Nanobody substitutions against an HMA domain-containing protein

The surface covered by this nanobody (VHH) is a set of β-strands and nearby loops on an HMA domain-containing protein from Alphaproteobacteria. It mixes aliphatic side chains with acidic and basic ones. All structures and binding outcomes here are predictions, with no measured affinities behind them.

Target sequence: MAASAEPLTYALKVDGLACPFCTFGIEKQLGKIDGVDKLTTDLDSGVVLMTMKDGILLDKTKAEKAVEQAGFTLRGLEQVKTPASNVIEK

Starting nanobody: QVQLVESGGGLVQAGGSLRLSCAASGISPGYAGRAWYRQDPGKQRALVARIFGSNFIIYDDSVKGRFTISRDNAKNTVHLQMNSLKPEDTAVYYCNAYDFLTDEDYWGQGTQVTVSS

Predicted complex (target, then binder):
Amino acid sequence: MAASAEPLTYALKVDGLACPFCTFGIEKQLGKIDGVDKLTTDLDSGVVLMTMKDGILLDKTKAEKAVEQAGFTLRGLEQVKTPASNVIEK
Amino acid sequence: QVQLVESGGGLVQAGGSLRLSCAASGISPGYAGRAWYRQDPGKQRALVARIFGSNFIIYDDSVKGRFTISRDNAKNTVHLQMNSLKPEDTAVYYCNAYDFLTDEDYWGQGTQVTVSS
């Protein structure tokens, strides 16, 4: 049994992420959600990885609303089992 | 319908390499995450590596630096290059496709990887 809750990571598939300024807007809105620890946006895949604090669950409705408020469309959301230390690899 | 076909498993000595492949059909292009999982007897499947796009990758800490996930979009195929294999890498490996539009996981039949000392 793990000694503490692991941070949960979610992959958000977002349509409309076309430029570097898009990452600023989407991360600003998602960052307002309580319990967000880390946000990483990949423009090529249209995926935002969202890590929550201390096993906090992400509410899909809140995520969808934040994405819409930033001017984009949430197409889907997946809970990724582990927030492995290699979030982005080149 | 969705089909995932795995290949490349087998028996190898410690320190050796294997390359797993997973060809997919019937998935929504561009809206599927691709991954490899492993399953040990009596345990739940655990993520080994997940890839979004061409270079947005998550690895489990135990395989980082030894395993490399990649995808060939033209063939709708993902690969797992497994280097510096250890006996503890012995498991059944499953490829996975997650469809963002339907919130559904699809699984291959599994391929056994056995690493002998």

Numbering is sequential along each chain and follows no antibody scheme. Substitutions are always in the binder. Each candidate is built on, and compared with, the parent sequence, meaning the best design up to that point.

G53V + L101F sends computed binding sharply down. In the parent, binder G53 (CDR2) only grazes target S45, and binder L101 (CDR3) only grazes target R75. The candidate cannot be placed reliably on the target. Both side chains grow, so crowding is possible, but neither can be singled out.

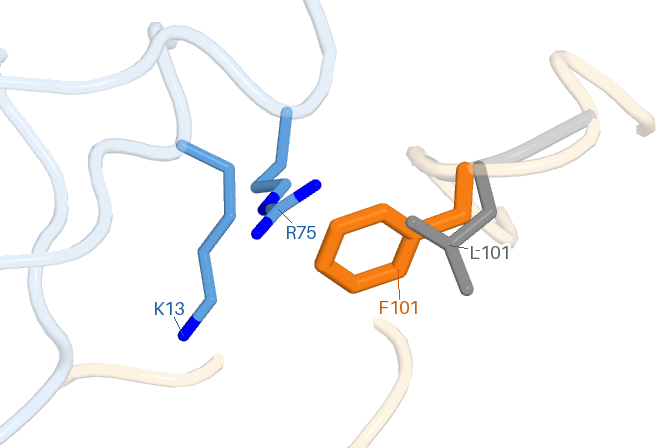
L101F superposed on the parent's pose near target K13 and R75, with the old side chain gray, the new one orange and target residues blue. Each close-up shows one of several predicted models, with close polar atoms joined by dashes; the text counts only contacts that most of the models share.

N55I, in CDR2, ranks far worse. The asparagine has just a glancing contact with target E89 and K90, yet with isoleucine the model finds no dependable binding mode. So faint a contact does not explain the drop.

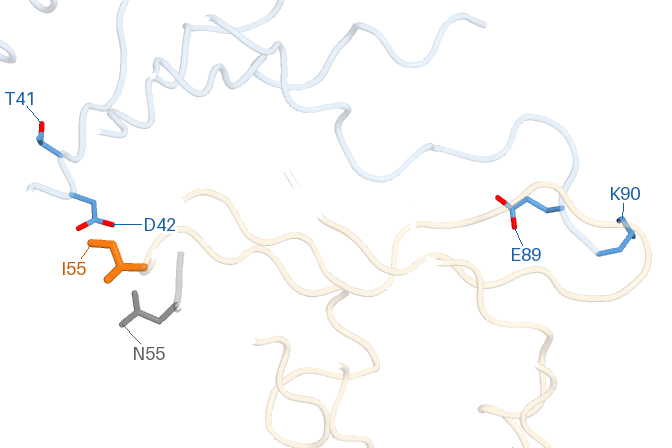
N55I with target T41, D42, E89 and K90.

Y31F + F100K is predicted to impair binding severely. Binder Y31 (CDR1) lies against target K13, D15 and R75 and hydrogen-bonds to D15, while binder F100 (CDR3) rests on target A11, K13 and G76. The candidate's placement is uncertain. Removing the tyrosine hydroxyl and putting a positive charge beside target K13 could each be costly.

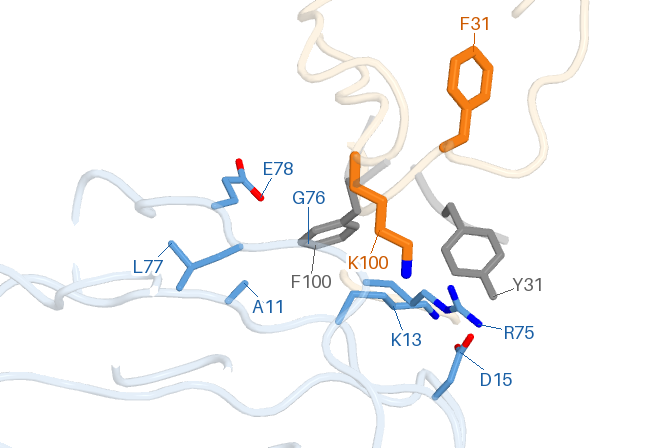
Y31F + F100K superposed on the parent's pose, with target A11, K13, D15 and R75.

R50H leaves computed binding about level. This CDR2 arginine forms a salt bridge with target E78, whereas histidine hydrogen-bonds to and packs against the same glutamate. Binder Y37, Y98 and F100 add contacts with target K81, L77 and E78, respectively, which may offset the lost charge pair. The parent is kept.

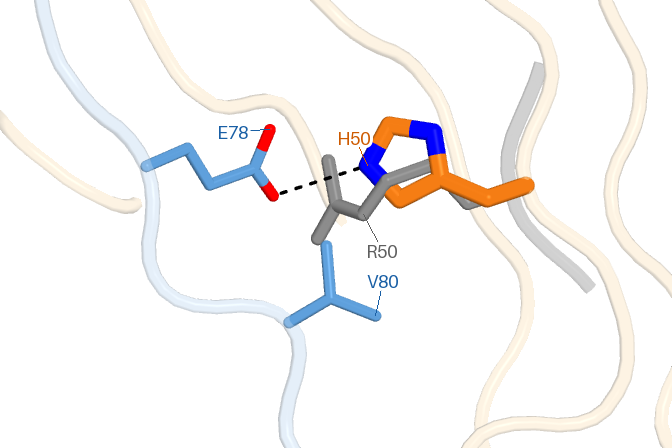
R50H with target E78 and V80.

N55M is far inferior by the score. As with isoleucine, replacing the asparagine that brushes target E89 and K90 leaves no trustworthy complex. In this parent, CDR2 may need asparagine's polarity or backbone preferences, though the contacts do not show this.

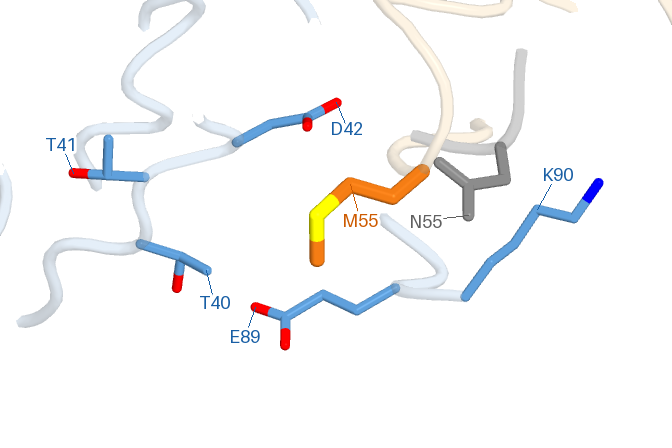
N55M with target D42, E89 and K90.

With F52Y, the modelled interface improves greatly. The CDR2 phenylalanine sits on target A11, V47 and L49. Tyrosine keeps A11 and V47, gives up L49 and gains a hydrogen bond to target E78. It probably suits this spot because its ring covers hydrophobic surface while its hydroxyl reaches an adjacent carboxylate. This candidate becomes the parent sequence.

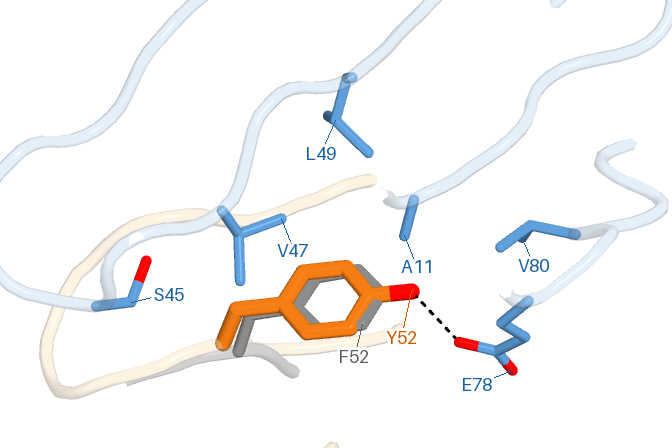
F52Y with target A11, V47, L49 and E78.

F56Q + F100G ranks much worse. Binder F56 (CDR2) covers target T40, D42, V47 and L49, and binder F100 now touches target V47 as well as A11, K13 and G76. Without the two rings, no convincing complex emerges. Lost hydrophobic burial is a likely reason, although the share of each position is unknown.

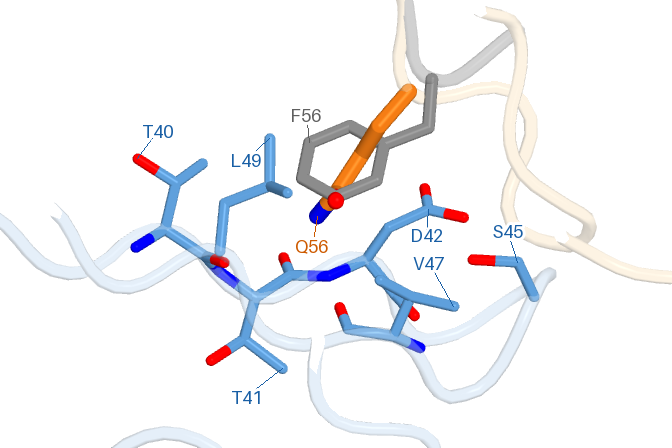
F56Q superposed on the parent's pose, with target T40, D42, V47 and L49.

G30D + D103S is predicted to improve binding. Binder position 30 (CDR1) keeps its backbone hydrogen bond to target K13, and position 103 (CDR3) still only skims target L77. The new contacts lie elsewhere, as binder Y98 and F100 both settle against target L77. A small adjustment of CDR3 could be responsible, but neither substitution can take the credit alone. Both are carried forward.

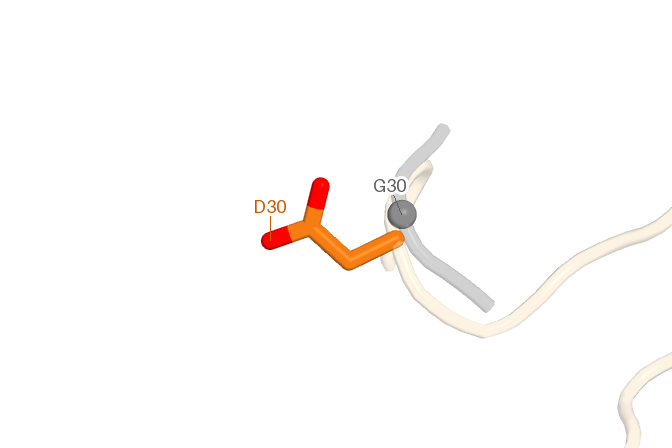
G30D, with no target residue close enough to be drawn.

Computed binding goes down with Y31R. The tyrosine's packing on target K13, D15 and R75 and its hydrogen bond to D15 disappear, and arginine finds no lasting partner. Binder N55 picks up target K90, apparently too little to compensate. Arginine could in principle pair with D15, but the two basic target residues nearby may repel it.

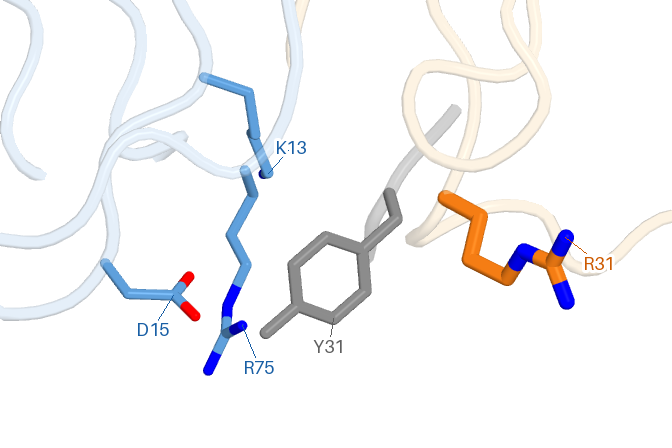
Y31R with target K13, D15 and R75.

N55I + F56I is superior by the score. Binder N55 has only marginal contact with target D42 and K90, whereas I55 packs against D42. Binder I56 retains the phenylalanine's contacts with target T40, D42, V47 and L49. Binder residues 53 through 56 all gain backbone hydrogen bonds to target D42, while binder I58 leaves target L49. The smaller residue at 56 may let CDR2 close around the aspartate. N55I alone ranks far worse in the starting design, so its effect seems to depend on F56I or on the substitutions adopted since. The pair joins the parent sequence.

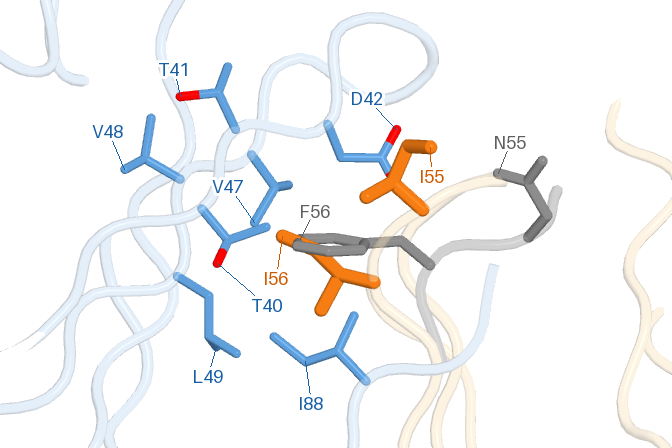
N55I + F56I with target T40, D42, V47 and L49.

The modelled interface deteriorates badly with Y31K + F100L. Lysine holds none of the tyrosine's contacts with target K13, D15 and R75. Leucine reaches only target K13, where phenylalanine also spans A11, V47, G76 and L77. Binder G53 and I56 lose their hydrogen bonds to target D42, and binder Y98 loses its bond to the backbone of target L77. New contacts from binder I58 and L101 evidently cannot make up for this.

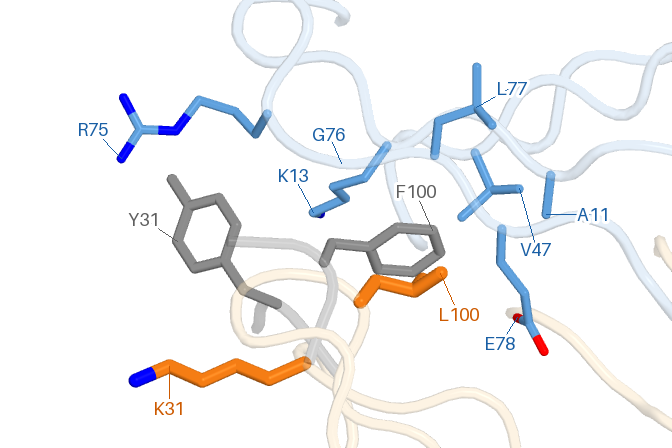
Y31K + F100L with target A11, K13, V47 and R75.

D105K, in CDR3, is predicted to impair binding greatly. The aspartate sits close to target E78, a like charge, so a reversal looks attractive on paper. However, lysine makes no stable contact with the target, and the nanobody docks differently. The local contacts do not explain why.

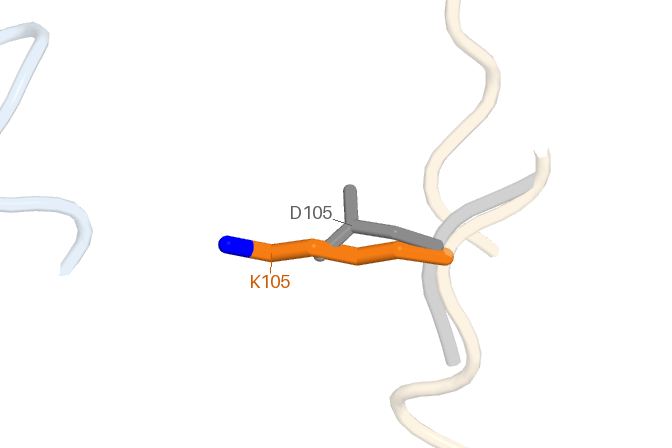
D105K with the parent superposed on the candidate's pose and no target residue near enough to be drawn.

F100L by itself ranks far worse. Of the phenylalanine's target partners, leucine again keeps only K13. Binder Y31 also loses its hold on target D15 and R75, although binder Y52 gains target V80. The ring appears both to fill its own patch and to help position CDR1.

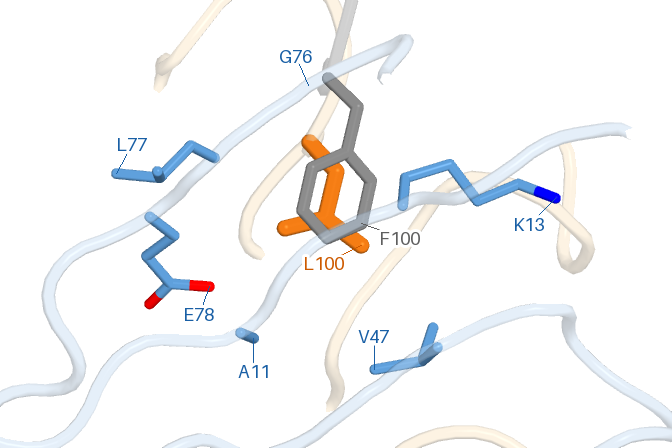
F100L with target A11, K13, V47, G76 and L77.

For G53Y + I57S, computed binding falls steeply. Binder G53 makes a backbone hydrogen bond to target D42, and its CDR2 neighbor I57 lightly touches target V87 and I88. The candidate has no well-defined position on the target. Both candidates that replace G53 fare this way, suggesting that the loop needs glycine's small size or flexibility, but each carries a second substitution.

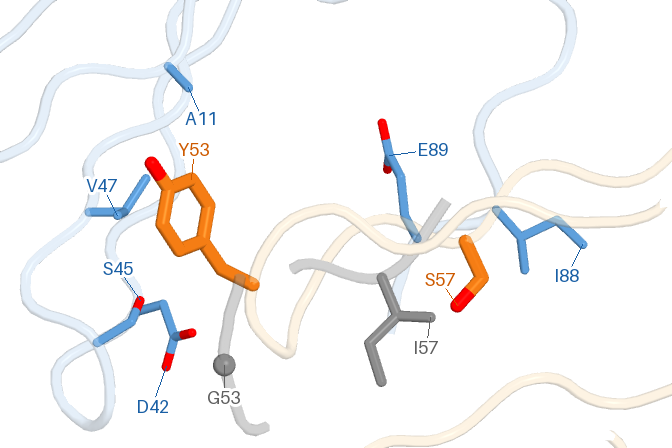
G53Y + I57S with target D42, S45, V47 and I88.

F100Y + S103N is much inferior by the score. Tyrosine keeps target K13 and V47 but loses A11, G76 and L77, and binder position 103 shifts its faint contact from target L77 to G76. Binder Y98 comes away from target L77, and binder Y31 stops packing on target D15. A hydroxyl may fit poorly at position 100, though the asparagine could contribute.

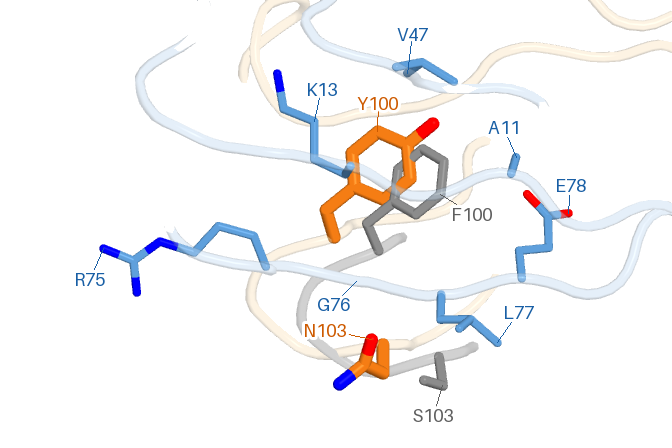
F100Y + S103N with target A11, K13, V47, G76 and L77.

S54L + I57R ranks worse. Leucine preserves the serine's backbone hydrogen bond to target D42, but merely packs on target D44, where serine makes a hydrogen bond. Arginine gives up the isoleucine's slight contact with target V87 and I88 and finds no steady replacement. Binder I58 gains target L49 and V80, while binder G53 and I56 let go of target D42. The weakened polar network is a plausible cause.

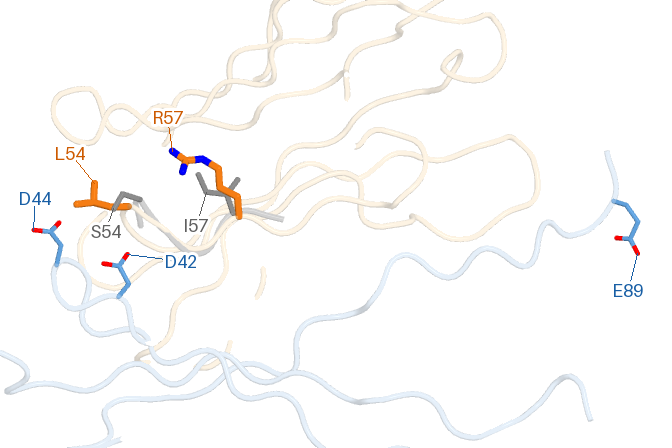
S54L + I57R with target D42, D44 and E89.

With I55H + L101D, the modelled interface deteriorates markedly. Histidine keeps the isoleucine's backbone hydrogen bond and packing at target D42, and aspartate adds a salt bridge to the leucine's packing on target R75. Elsewhere, binder Y31 detaches from target D15 and binder G53 loses its bond to target D42. These losses seem to outweigh the salt bridge and the new contacts made by binder Y52, S54 and I58.

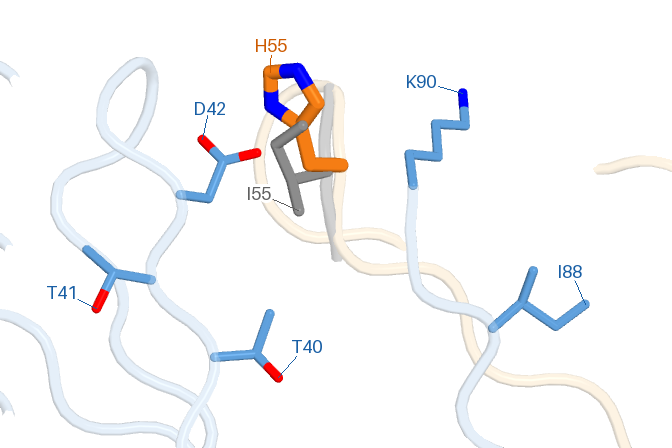
I55H with target T40, D42, I88 and K90.

Computed binding drops a long way with F100W. Tryptophan retains all the phenylalanine's target partners and adds E78. However, binder Y98 loses its packing and hydrogen bond at target L77, and binder Y31 loses target R75. The larger ring probably displaces its neighbors.

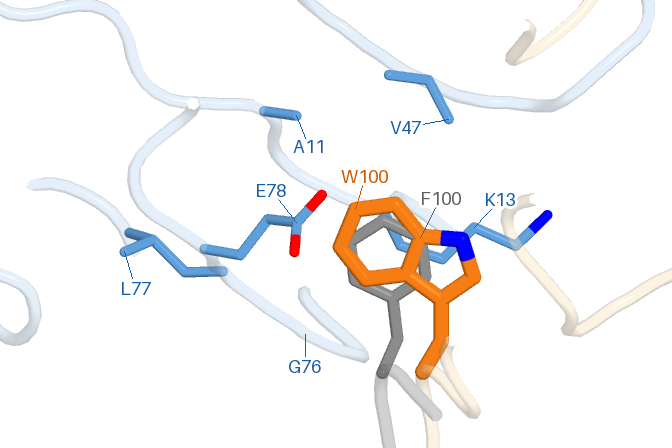
F100W with target A11, K13, V47, L77 and E78.

The best design overall is G30D + F52Y + N55I + F56I + D103S. It ranks far better than the starting nanobody, and its interface is predicted with confidence.

Final sequence: QVQLVESGGGLVQAGGSLRLSCAASGISPDYAGRAWYRQDPGKQRALVARIYGSIIIIYDDSVKGRFTISRDNAKNTVHLQMNSLKPEDTAVYYCNAYDFLTSEDYWGQGTQVTVSS

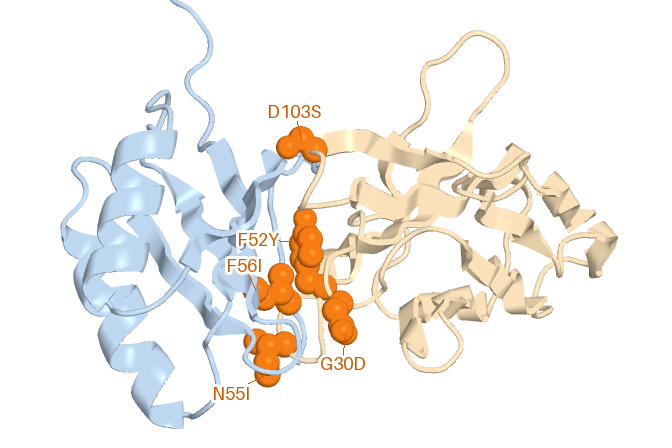
The whole final complex, with the target pale blue, the binder pale orange and side chains that differ from the start as orange spheres.

Against this target, the predictions favor an aromatic core with well-placed hydrogen bonds. Binder position 100 does best as phenylalanine, spanning target A11, K13, V47, G76 and L77, with both leucine and tryptophan far behind. Tyrosine suits binder position 31, facing target D15 between basic residues, and position 52, where it links hydrophobic surface to target E78. Binder Y98 holds target L77, and position 50 can meet target E78 with arginine or, in the starting design, histidine. In CDR2, the favored arrangement is glycine at 53, serine at 54 for target D44, and isoleucines at 55 and 56, with the backbone bonding to target D42 and I56 covering target V47 and L49.

The predictions argue against basic residues at binder position 31, resizing F100, hydrophobic substitutions at 55 alone in the starting loop, and reversing the charge of binder D105. Bulk at binder position 53 is also suspect. An added contact or salt bridge is unlikely to help if it loosens the hold on target D15, D42 or L77.